Scientist: How does a nanobody grip a surface where acidic side chains surround exposed nonpolar ones? That is the problem at this largely helical site on the YjbR protein from Actinomycetes.

The target sequence is: MITADDVRRVAMALPRTEEKIVRDRVTFRVGRIVYIGISPDETSMGFAFPKEERPALIAAEPEKFHMPRPSDERYNWVRVWLGAIDETEMRELVEDAWRMVVPKRLHSLPGRHATP

The starting nanobody is: QLQLVETGGGLVKPGGSLRLSCVVSGFNFSYLFLAWVRQAPGKELEWVSSISNYLGTTYYEDSVKGRFTISTDNAKNTLYLQMSSLKPEDTAVYYCARGPYRRYGDLSRLDHWGQGTQVTVSS

Colleague: Covering nonpolar surface usually helps, but taking water away from a carboxylate is costly unless it finds a new partner. None of these binders has been made or tested, so both structures and binding effects are predictions. Numbering runs sequentially along each chain, without an antibody scheme, and each variant is built on the running best and compared with it.

Scientist: What comes of L to Y at position 32 in CDR1, with Y to L at position 104 in CDR3?

Colleague: The modelled interaction gets weaker. Binder L32 only grazes target E53, and binder Y104 grazes target E92 and H113. The variant has no reliable pose, and such light contacts don't explain the loss.

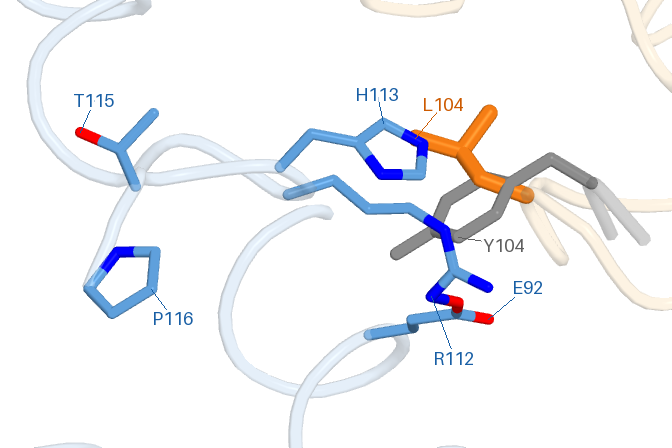
Y to L at position 104 near target E92 and H113, with the old side chain gray, the new one orange and target residues blue. Throughout, dashed lines are the polar contacts of just the one model drawn; a bond that most other predictions lack is treated as absent in the text.

Scientist: And P to S at position 100, in CDR3?

Colleague: That variant is predicted to bind more weakly. The proline rests against target A56 and L57. Serine offers less nonpolar surface and frees the backbone, either of which might matter, but its placement is uncertain.

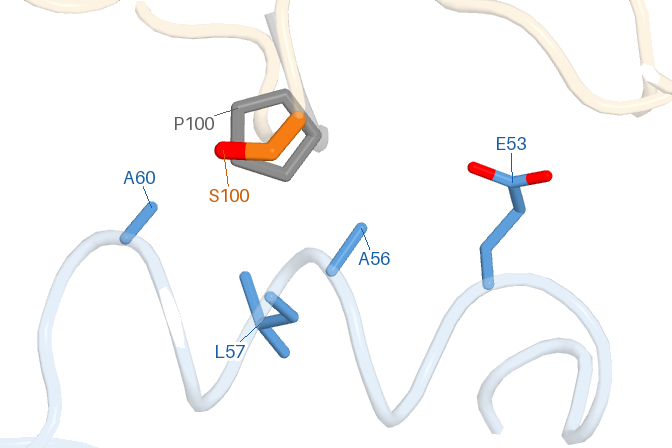
P to S at position 100, with target E53, A56, L57 and A60.

Scientist: What about L to Q at position 55 in CDR2, plus Y to F at position 104?

Colleague: It is less likely to bind, by the model. Binder L55 lies against target D96, R99 and M100, and a polar amide may suit the methionine less well than leucine does. No clear pose emerges, and the two swaps can't be judged separately.

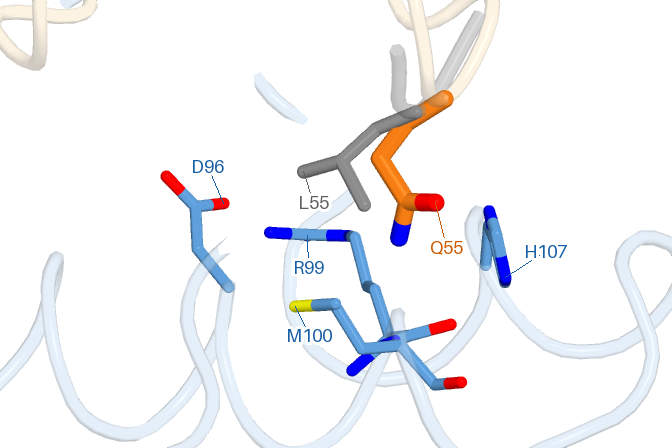
L to Q at position 55, laid onto the earlier pose, with target D96, R99 and M100.

Scientist: Suppose the swap is P to K at position 100.

Colleague: Predicted binding is about the same, so the starting design stays the running best. The nanobody sits differently: in place of proline's packing against target A56 and L57, lysine forms salt bridges with target E89 and E92, while approaching the like charge of target K64. Those gains and costs may cancel.

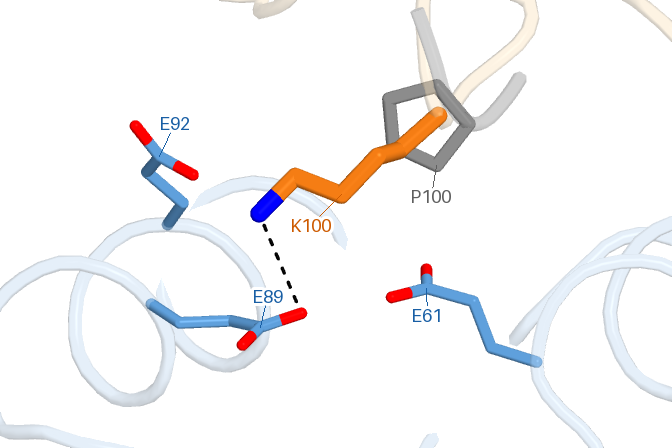
P to K at position 100, with the old binder laid onto the new pose beside target E61, E89 and E92.

Scientist: How does R to S at position 98, in CDR3, fare?

Colleague: The swap is computed to be unfavorable. Arginine makes a salt bridge with target E53, which short, neutral serine cannot replace. That probably accounts for the loss, though the model can't place this variant with confidence.

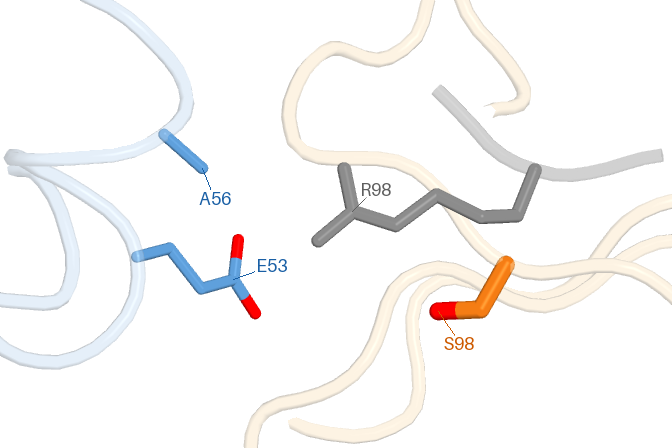
R to S at position 98, with target E53 and A56.

Scientist: Take G to D at position 56 in CDR2 and G to I at position 105 in CDR3.

Colleague: Together they weaken the modelled interaction. Binder G56 just brushes target K104, and binder G105 has no lasting partner. Aspartate could in principle pair with that lysine, but no dependable pose shows it, and the contacts leave the result unexplained.

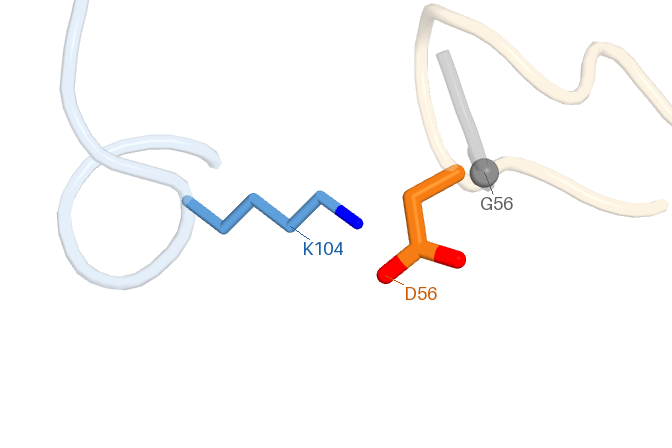
G to D at position 56, with target K104.

Scientist: What of L to H at position 55, Y to N at position 59, also in CDR2, and G to Y at position 105?

Colleague: The model finds binding less likely. Histidine is more polar than leucine and may fit poorly beside target M100. However, binder Y59, which skims target D96 and R99, changes too, and position 105 gains bulk. Without a settled pose, the cause stays open.

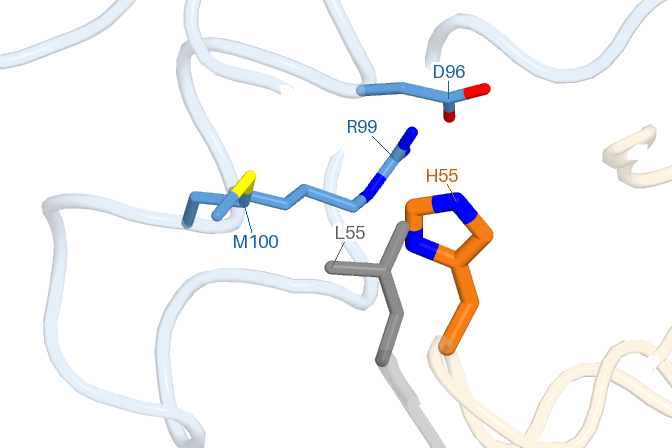
L to H at position 55, with target D96, R99 and M100.

Scientist: And Y to K at position 31 in CDR1, L to E at position 55, and R to Y at position 102 in CDR3?

Colleague: Weaker binding is predicted. In the running best, binder Y31 leans on target P50 and E52, and binder R102 forms a salt bridge with target D96, despite nearby target R99. The swaps remove that arginine's charge and put an acid where leucine meets target D96. Repulsion is plausible, but the new arrangement is unresolved.

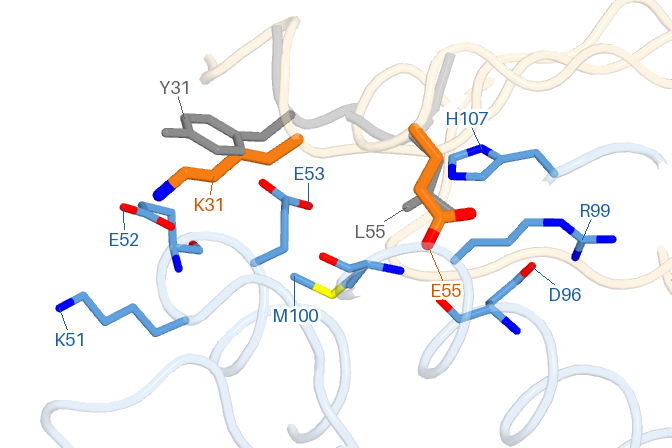
L to E at position 55 and Y to K at position 31, laid onto the earlier pose, with target E52, D96, R99 and M100.

Scientist: What happens with L to Y at position 55 and Y to F at position 101, in CDR3?

Colleague: The pair is computed to be unfavorable. Binder Y101 nestles against target F49, L57 and L93 and hydrogen-bonds to target E89. Phenylalanine keeps the ring but lacks the hydroxyl, while tyrosine may crowd leucine's spot. Either could matter, and there is no trustworthy pose to decide between them.

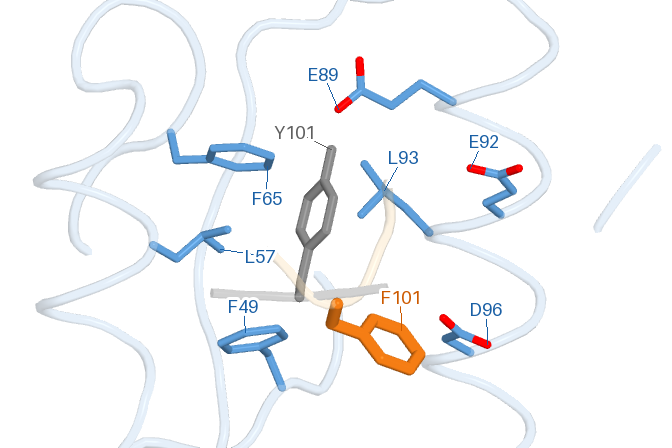
Y to F at position 101, laid onto the earlier pose, with target F49, L57, E89 and L93.

Scientist: How about Y to V at position 31?

Colleague: The modelled interaction gets much stronger, and this becomes the running best. Valine keeps tyrosine's contact with target P50 but touches target E53 instead of E52. Elsewhere in CDR1, binder F27 now rests on target E52, and binder N28 hydrogen-bonds to it. The smaller side chain seems to let its neighbors reach the surface.

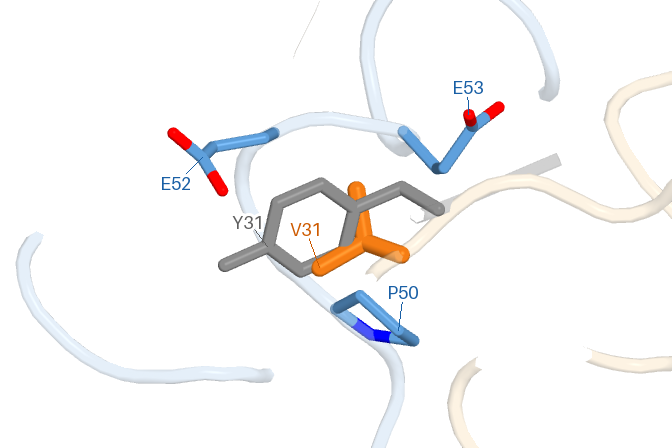
Y to V at position 31, with target P50, E52 and E53.

Scientist: With binder V31 kept, what do Y to W at position 54 in CDR2 and R to H at position 103 in CDR3 do?

Colleague: This variant is predicted to bind far more tightly, and both swaps carry forward. Tyrosine touches target P50 and M100, and the larger tryptophan reaches target F49 as well. Arginine has a salt bridge with target E89 but sits near the positive target K64, whereas histidine lies against target E61 and hydrogen-bonds to it.

Binder Y101 also picks up contact with target F49 and D96, including a hydrogen bond to the latter. Binder P100 leaves target A56 and L57, and binder R102 loses its packing against target E92. Better nonpolar coverage and less repulsion may both contribute, but neither swap is seen alone.

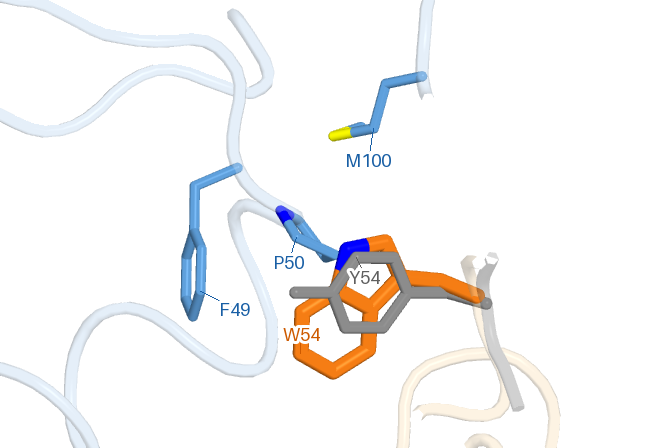
Y to W at position 54, with target F49, P50 and M100.

Scientist: From there, what about L to N at position 55 with Y to F at position 104?

Colleague: Binding becomes far less likely, by the model. Asparagine hydrogen-bonds to the backbone of target D96, touches target R99 and makes a backbone hydrogen bond with target H107, but gives up leucine's contact with target M100. At binder position 104, packing against target P116 fades to a graze. Binder Y101 also loses its packing against target D96, and binder R102 its salt bridge with target E89. The new hydrogen bonds, and added packing by binder F27 and P100, apparently don't compensate.

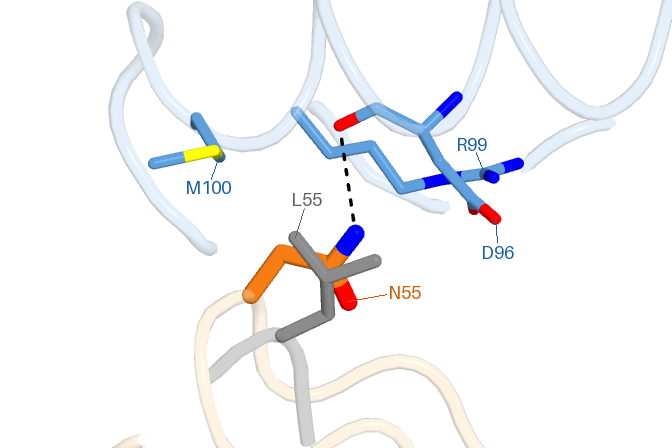
L to N at position 55, with target D96, R99 and M100.

Scientist: Consider N to T at position 28, L to F at position 55 and Y to R at position 101.

Colleague: The modelled interaction weakens sharply. The swaps replace the asparagine bonded to target E52, the leucine beside target M100 and the tyrosine spanning target F49 and D96. Disturbing all three loops may be too much, though no convincing pose is available to show how.

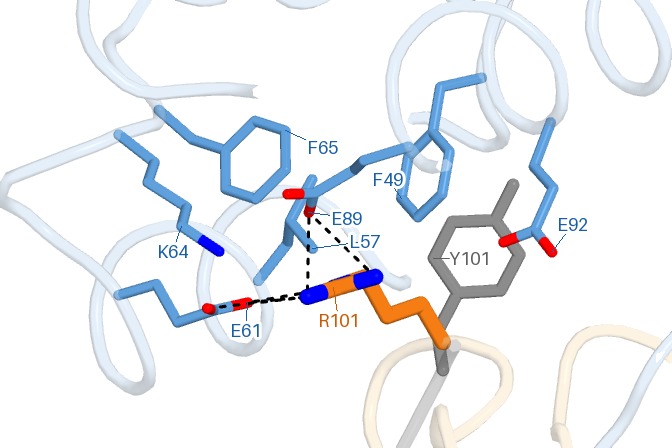
Y to R at position 101, with target F49, L57, F65 and E89.

Scientist: What follows from S to K at position 30 in CDR1, with G to R at position 105 and D to G at position 111 in CDR3?

Colleague: Tighter binding is predicted, making this the running best. None of these positions holds a steady contact before or after, and binder H103 loses its packing against target E61, so contacts don't explain the gain. Each swap makes the binder more positive, which may draw it toward this acidic site.

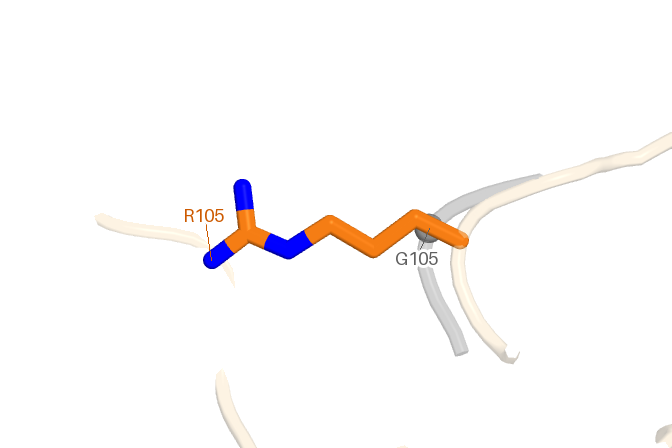
G to R at position 105, with no target residue close enough to draw.

Scientist: And L to F at position 55, T to S at position 57 in CDR2, and R to S at position 102?

Colleague: That combination is computed to be strongly unfavorable. In the running best, binder R102 lies along target F65 and L93 and forms salt bridges with target E89 and E92. Serine there offers only a hydrogen bond to target E61. The pose shifts, with binder F55 reaching target F49 and P50, and binder S57 hydrogen-bonding to target D96 and R99, where threonine only skims the latter. Meanwhile binder F27, V31 and W54 lose target E52, E53 and F49, respectively. The losses seem to outweigh the gains.

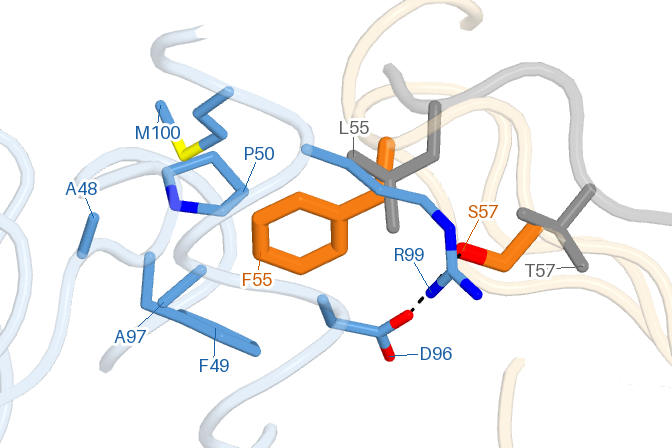
L to F at position 55 and T to S at position 57, with target F49, P50, D96, R99 and M100.

Scientist: What about R to K at position 98 and R to L at position 102?

Colleague: The variant is predicted to bind much more weakly. Lysine preserves the salt bridge with target E53. Leucine still touches target F65 and L93 but cannot pair with the charges of target E89 and E92. That loss is the likelier cause, despite new hydrogen bonds from binder H103 to target K64 and E89, although the lysine may contribute.

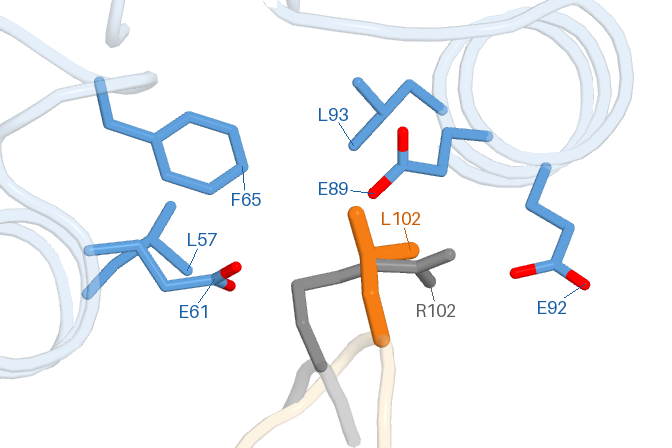
R to L at position 102, with target F65, E89, E92 and L93.

Scientist: Which design is best overall?

Colleague: The one carrying K30, V31, W54, H103, R105 and G111. It is predicted to bind far more tightly than the start, with a confidently modelled interface.

Its sequence is: QLQLVETGGGLVKPGGSLRLSCVVSGFNFKVLFLAWVRQAPGKELEWVSSISNWLGTTYYEDSVKGRFTISTDNAKNTLYLQMSSLKPEDTAVYYCARGPYRHYRDLSRLGHWGQGTQVTVSS

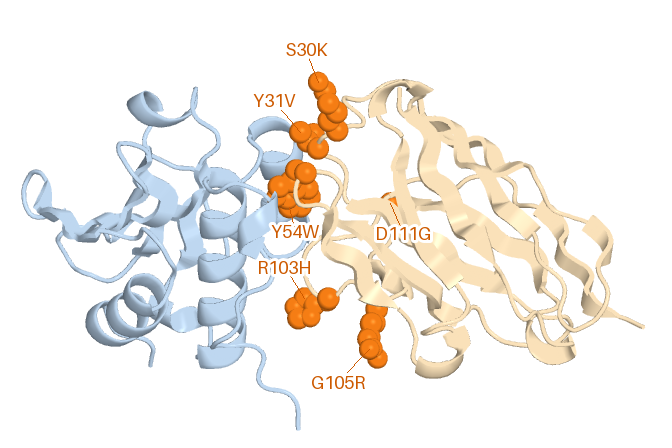
The final complex, with the target pale blue, the binder pale orange and side chains that differ from the start as orange spheres.

Scientist: So what does this target want from a binder?

Colleague: The predictions favor nonpolar cover for target F49, P50, L93 and M100, supplied by binder W54, L55 and Y101. They also favor compact valine over tyrosine at binder position 31, with binder F27 and N28 engaging target E52. The other acids find partners too: binder R98 for target E53, binder Y101 for target D96, binder H103 for target E61, and the long, positive binder R102 for target E89 and E92. Extra positive charge outside the contacts may help.

The predictions argue against removing the charge at binder position 98 or 102, putting serine at 100, or replacing binder L55 or Y101. For positions 55, 101 and 102, that advice rests only on variants with several swaps at once.